The binder, a 74-residue miniprotein, laid two helices across a surface of a DUF4312 family protein from Erysipelotrichaceae. That surface joined a target helix, rich in aromatic and aliphatic side chains, to the exposed edge of a β-sheet. Every structure and binding outcome described here was computed, and none was measured.

Target sequence: MYKPISNFMGNNMESTQVLKTKKMEVKVSISGNDFNDTVGKLFQCMRKEVFQEIGKPVIQMDTEEVYFDDVQKTEKTEKFLFVFMPRKKDYFTITARINVIVKYIDLE

Starting binder: QDEDEDEDKKKKKQRKMNKVAQKLFAEFWNELNRALGFAGDDDDDDDDEEAAVRKLETKFAGKLLKEIEKILNQ

Folding the sequences together gives this model.
């Protein structure tokens, strides 16, 4: 006749879920004179918004879809430094919506 | 009729940009997850982690820029 040692140890493995998944949409509108810098700010703003919205340790982020609502290039002339030295500068505007799937740790 | 053709070209270019961006963002997140997940808060040098993230953001900005310019020039 056996004393049952423990069957509850296997059942206890299901009771804790600290890894959670959330879907969120990040909307970003960025403008600037340097297109490379403007696109860099797009990535930076997206990352910061995800961390701020989640507010807990993020361990994985995946992009589900990206929609560009607006991408514009406008040329502007600057001449306020010297009247006789006009310069052209490109001005870029990017508006995007980014659907992100975030996995994070939630101990509460 | 001519306005309809311009609109179809815009939609096609926008679809191409969305596809390229989706691929580049997925790659960016994978590399970002590596940089943040393995560096953890256990490291004593937070400046190196932030610098690595900024390098990554600049790298993928350059990649996306090249692809957008390609599509806009078609």
């Amino acid at each position: 006749m056996y004393k049952p040692i423990s069957n509850f140890m296997g059942n206890n493995m299901e009771s804790t879920q600290v890894l959670k998944t959330k879907k969120m949409e990040v909307k970003v509108s960025i403008s600037g004179n340097d297109f490379n810098d403007t696109v860099g700010k797009l990535f930076q703003c997206m990352r910061k918004e995800v961390f701020q919205e989640i507010g807990k340790p993020v361990i994985q982020m995946d992009t589900e879809e990206v929609y560009f609502d607006d991408v514009q290039k406008t040329e502007k002339t600057e001449k306020f430094l010297f009247v006789f030295m006009p310069r052209k500068k490109d001005y870029f505007t990017i508006t995007a919506r980014i659907n992100v799937i975030v996995k994070y740790i939630d101990l509460e | 009729q001519d306005e309809d053709e311009d609109e179809d070209k815009k939609k096609k270019k926008q679809r191409k940009m969305n596809k390229v961006a989706q691929k580049l963002f997925a790659e960016f997140w994978n590399e970002l997850n590596r940089a943040l997940g393995f560096a953890g808060d256990d490291d004593d040098d937070d400046d190196d982690e932030e610098a690595a993230v900024r390098k990554l953001e600049t790298k993928f900005a350059g990649k996306l820029l090249k692809e957008i310019e390609k599509i806009l020039n078609q």

Each round was compared with the baseline, the best design so far. All mutations were in the binder.

The first round combined Q14R and L36K in the first helix. Q14 had hydrogen-bonded to the backbone of target F68, while L36 grazed target F51. Predicted affinity was unchanged, and neither mutation was kept. R14 reached the backbone of target D69 as well as F68, to no evident benefit, and K36 remained peripheral.

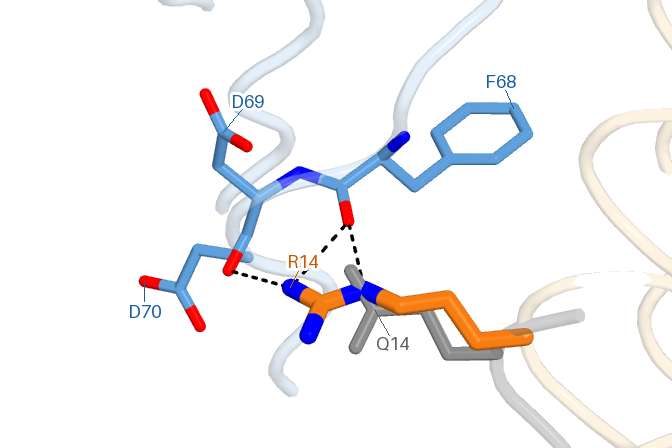
Q14R beside target F68, D69 and D70, with the old side chain gray, the new one orange and target residues blue. Each close-up shows one of several predicted models, with close polar atoms joined by dashes; the description keeps to bonds found in a majority of the models.

Round two paired Q14E with E57D. In the second helix, E57 had lain against target F43 and Q44 and formed a salt bridge with R47. The design was predicted to bind about as well, and the baseline stood. E14 lost its backbone hydrogen bond, suggesting that bond was dispensable, while the shorter D57 preserved the salt bridge.

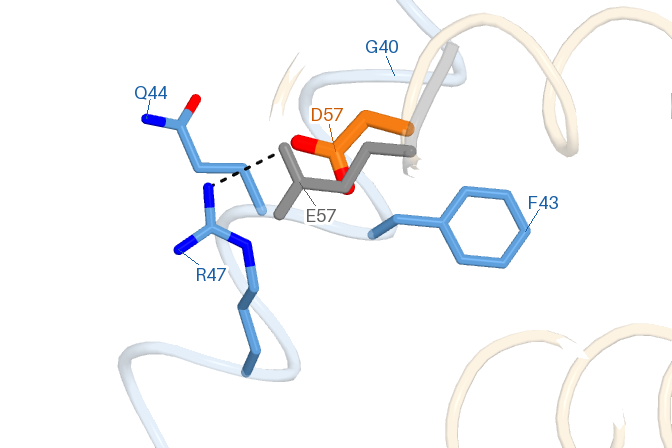
E57D with target G40, F43, Q44 and R47.

Round three made the single mutation N33L, at a residue resting on target Q60. The result was a large predicted gain and a new baseline. L33 touched target V58 as well as Q60, and binder L32 now met target F51. Leucine probably suited this nonpolar patch better than an amide, which is costly to strip of water.

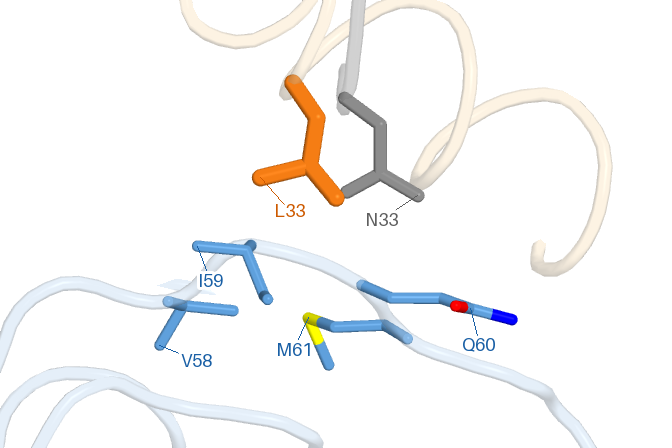
N33L with target V58, I59, Q60 and M61.

Next came A21I and L24Q. A21 had nestled against target V66 and F68, whereas L24 only brushed target F43. The modelled interface deteriorated sharply, and both were discarded. I21 and Q24 kept the same neighbors, but binder Q14, M17 and N18 lost contacts along the sheet edge. The branched isoleucine may have wedged the helix away, although its effect was not isolated.

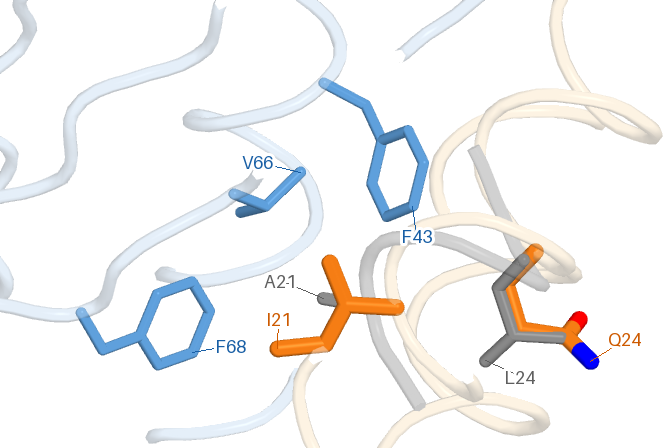
A21I and L24Q with target F43, V66 and F68.

Round five introduced A26Q and F60Y. A26 had scarcely reached target T63, and F60 had leaned on target F43. Predicted affinity was higher, and both joined the baseline. Q26 hydrogen-bonded to the backbone of target M61 and T63 and to the T63 side chain, while Y60 stayed on F43. An amide can satisfy the free backbone groups of a strand edge, making Q26 the likelier contributor.

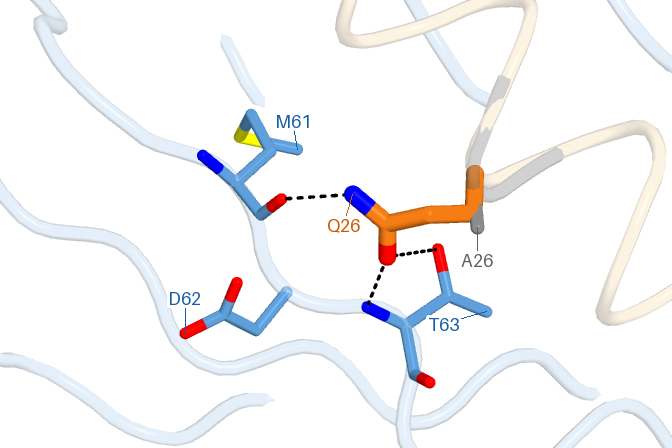
A26Q with target M61, D62 and T63.

Round six tested I68M, where the isoleucine touched target F35. Predicted binding held level, and the mutation was not retained. Methionine met the same ring, apparently an even exchange of hydrophobic side chains.

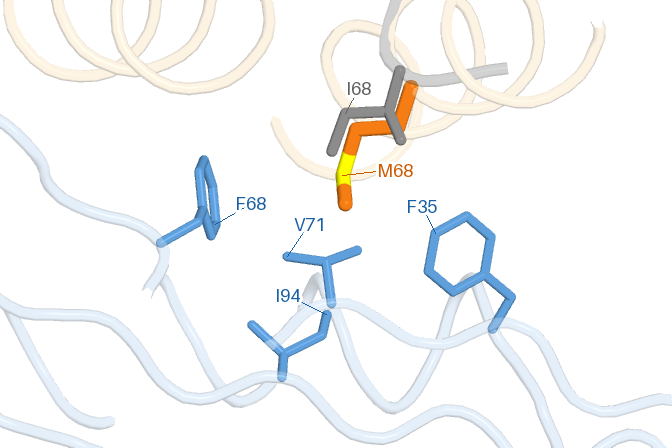
I68M with target F35, F68, V71 and I94.

Round seven brought together Q14M, L32R, E57N and A61M. On the target, Q14 had bonded to the F68 backbone, L32 had touched R47 and F51, E57 had paired with R47, and A61 had sat on V39. A large predicted loss followed, and all were dropped. No reliable pose emerged to explain it. Removing the acid that paired with target R47 while placing another positive charge nearby could have contributed, as could crowding at position 61.

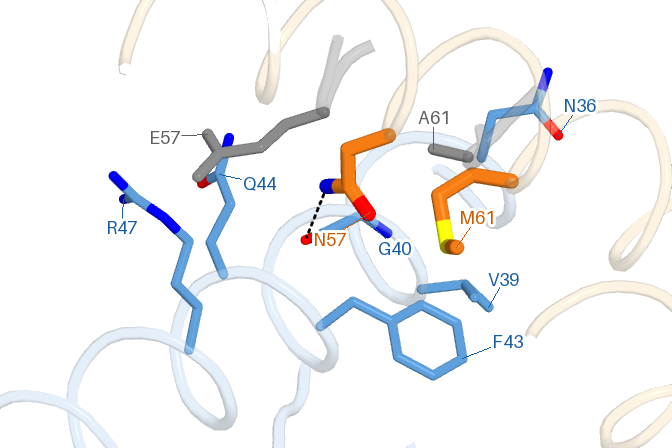
E57N and A61M with target N36, V39, G40, F43, Q44 and R47.

Round eight combined Q14R, Q22K and I68M. Q14 still bonded to the target F68 backbone, Q22 now bonded to that of target T63, and I68 touched target F35. This design was predicted to bind better and became the baseline. R14 added the target D69 backbone, K22 shifted to target E64 and bonded to its backbone, and M68 extended to target V71. Positive charges plausibly suited this acidic strand. Earlier neutral rounds containing R14 or M68 pointed toward K22, though the combination may have mattered.

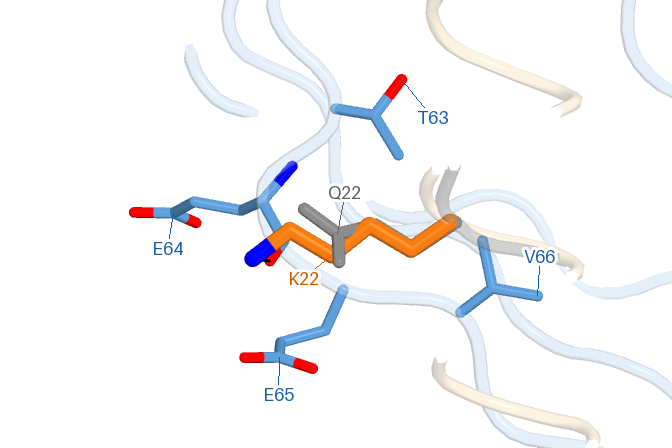
Q22K with target T63, E64, E65 and V66.

In round nine, M68G removed the side chain lying on target F35 and V71. Predicted affinity was lower, so methionine stayed. Glycine made no lasting contact and also tends to destabilize helices. Since isoleucine had served about as well as methionine, the position appeared to need hydrophobic bulk.

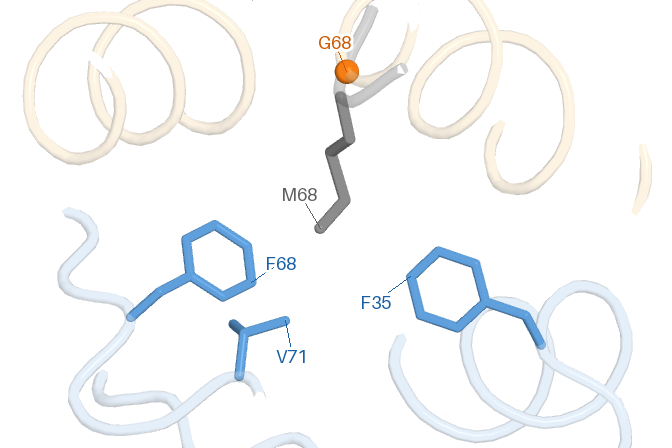
M68G with target F35, F68 and V71.

Round ten applied N18W, A21V and K22N along the sheet edge. N18 had touched target V66 and Y67 and bonded to the F68 backbone, A21 had met V66 and F68, and K22 had engaged E64. The design was predicted to bind much worse and was rejected. With no dependable pose, the cause stayed uncertain. Tryptophan may have been too large to replace the amide, and valine, like isoleucine earlier, may have crowded position 21.

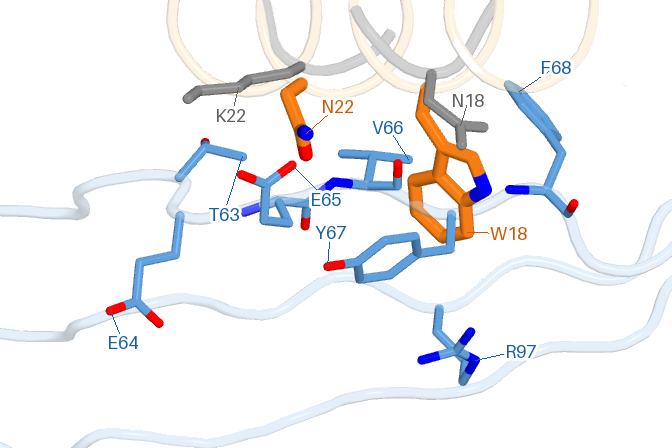
N18W and K22N, laid onto the earlier design's pose, with target T63 through F68 and R97.

Round eleven tried K22M, F25L and L32Y. K22 had engaged target E64, F25 had sat among target L42, F43, M46 and I98, and L32 had bridged target R47 and F51. The predicted loss was large, and the baseline remained. M22 made no backbone hydrogen bond, L25 no longer reached L42, and Y32 left F51. Binder W29 also lost its bond to target T63. Poorer filling of the hydrophobic center was one plausible cause among several.

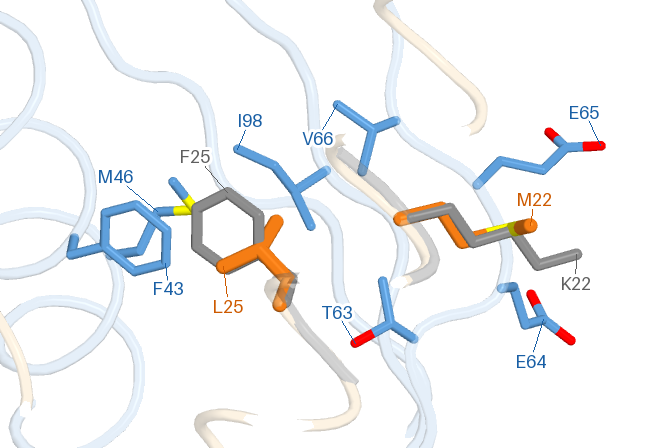
F25L and K22M with target F43, M46, T63, E64, E65, V66 and I98.

Round twelve comprised F28Y, W29F, L65S and N73A. F28 had touched target F43 and R47, and W29 had contacted target M46, R47, M61 and I98 while bonding to T63. L65 had covered target F35 and N36, and N73 had no stable partner. The modelled interface improved, and all were carried forward. Y28 retained F43, F29 retained M61 and I98, and A73 stayed free. S65 hydrogen-bonded to N36 and added target V39, while binder E69 reached F35. Smaller side chains may have let the helices settle closer, but no single mutation could be credited.

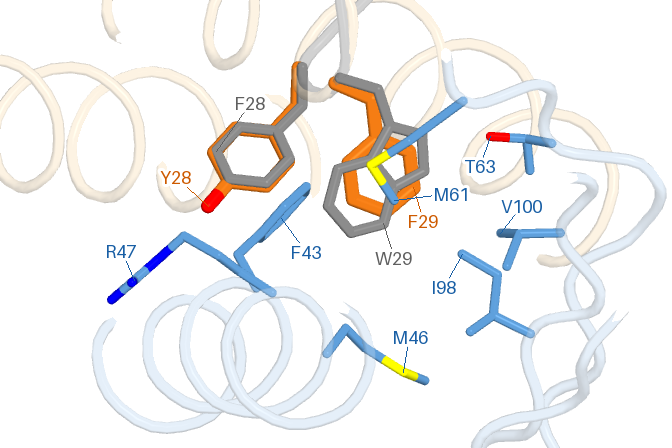
W29F and F28Y with target F43, M46, R47, M61, T63, I98 and V100.

Round thirteen grouped Q1N, L33D and V53I. Q1 lay free of the target, L33 covered target V58, Q60 and M61, and V53 touched target R47. Predicted affinity fell, and none was adopted. N1 and I53 behaved like their predecessors, but D33 lost its hold, and binder L36 left target F51. Together with round three, this suggested a preference for a nonpolar residue at position 33.

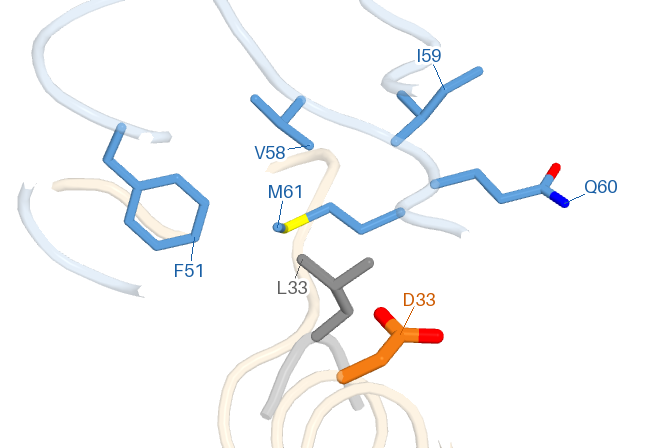
L33D with target F51, V58, I59, Q60 and M61.

In round fourteen the mutations were L32V, E67A and L72M. L32 had touched target R47 and F51, E67 had no steady partner, and L72 skimmed target V71. Predicted affinity was comparable, leaving the baseline in place. V32 kept both partners, A67 stayed free, and M72 reached target F35. A smaller aliphatic residue thus seemed acceptable at position 32.

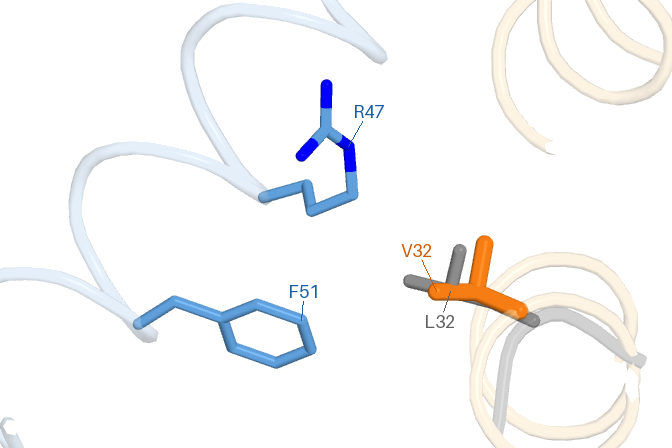
L32V with target R47 and F51.

Round fifteen coupled D2N, at a residue with no lasting target contact, with E57D, where the glutamate met target Q44 and R47. There was no predicted gain or loss, and neither was kept. N2 remained unengaged, and D57 gave up Q44 but held the salt bridge, again suggesting that charge mattered more than length.

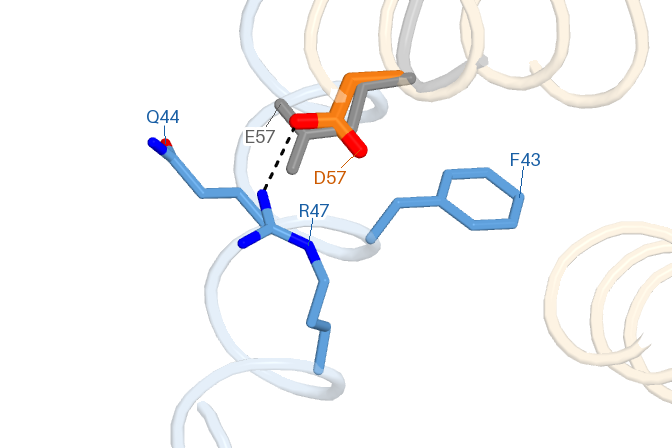
E57D with target F43, Q44 and R47.

Round sixteen combined L36W, A61S and L72V. L36 had rested on target F51, A61 lay loosely near target V39 and G40, and L72 skimmed target V71. Predicted affinity was far lower, and the mutations were abandoned. The binder took a different pose, with W36 on target F43, S61 grazing target N36 and V72 on target K73. The bulky indole may not have fitted beside F51, although the contacts could not establish what drove the move.

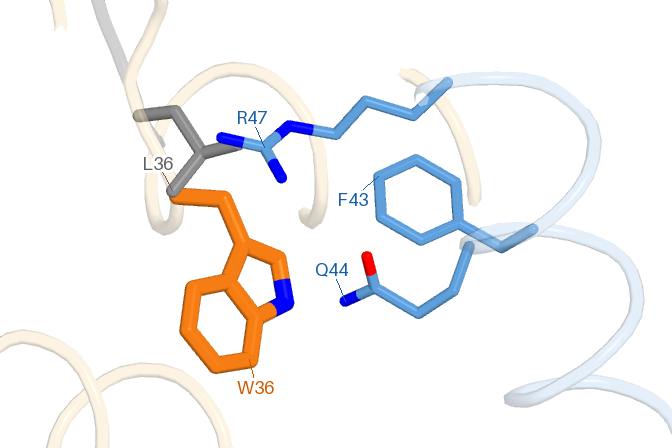
L36W with target F43, Q44 and R47, the old binder laid onto the new pose.

The best design was that of round twelve, carrying Q14R, Q22K, A26Q, F28Y, W29F, N33L, F60Y, L65S, I68M and N73A. Its interface was modelled with confidence, and it was predicted to bind far better than the starting binder.

Final binder: QDEDEDEDKKKKKRRKMNKVAKKLFQEYFNELLRALGFAGDDDDDDDDEEAAVRKLETKYAGKLSKEMEKILAQ

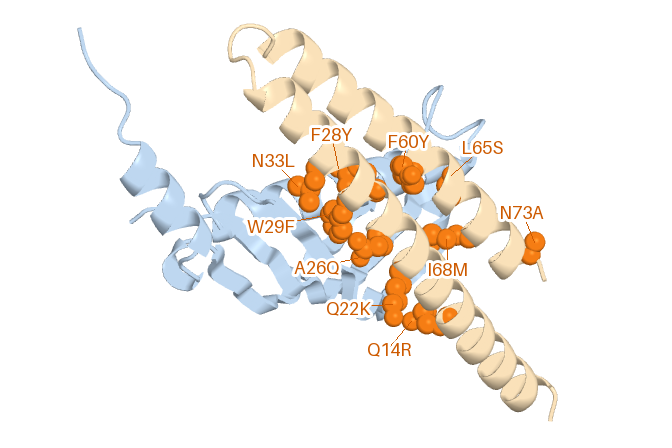
The final complex, with the target pale blue, the binder pale orange and side chains that differ from the start as orange spheres.

On this target, the predictions favored a hydrophobic center bordered by polar contacts. Binder F25 and F29 filled the space between helix and sheet, while Y28, Y60 and L64 covered target F43. The clearest preferences, supported by single mutations, were leucine at binder position 33, against target V58 and Q60, and hydrophobic bulk at 68, against target F35. Evidence from combined mutations favored an aliphatic residue at 32, an acid at 57 facing target R47, a small polar residue at 65, and hydrogen-bonding side chains at 18, 22 and 26 along the sheet edge. Position 14 was more permissive.

The predictions argued against glycine at binder position 68 and asparagine or aspartate at 33. More tentatively, they disfavored enlarging A21, shrinking F25, placing tryptophan at 18 or 36, putting arginine or tyrosine at 32, and removing the charge at 57.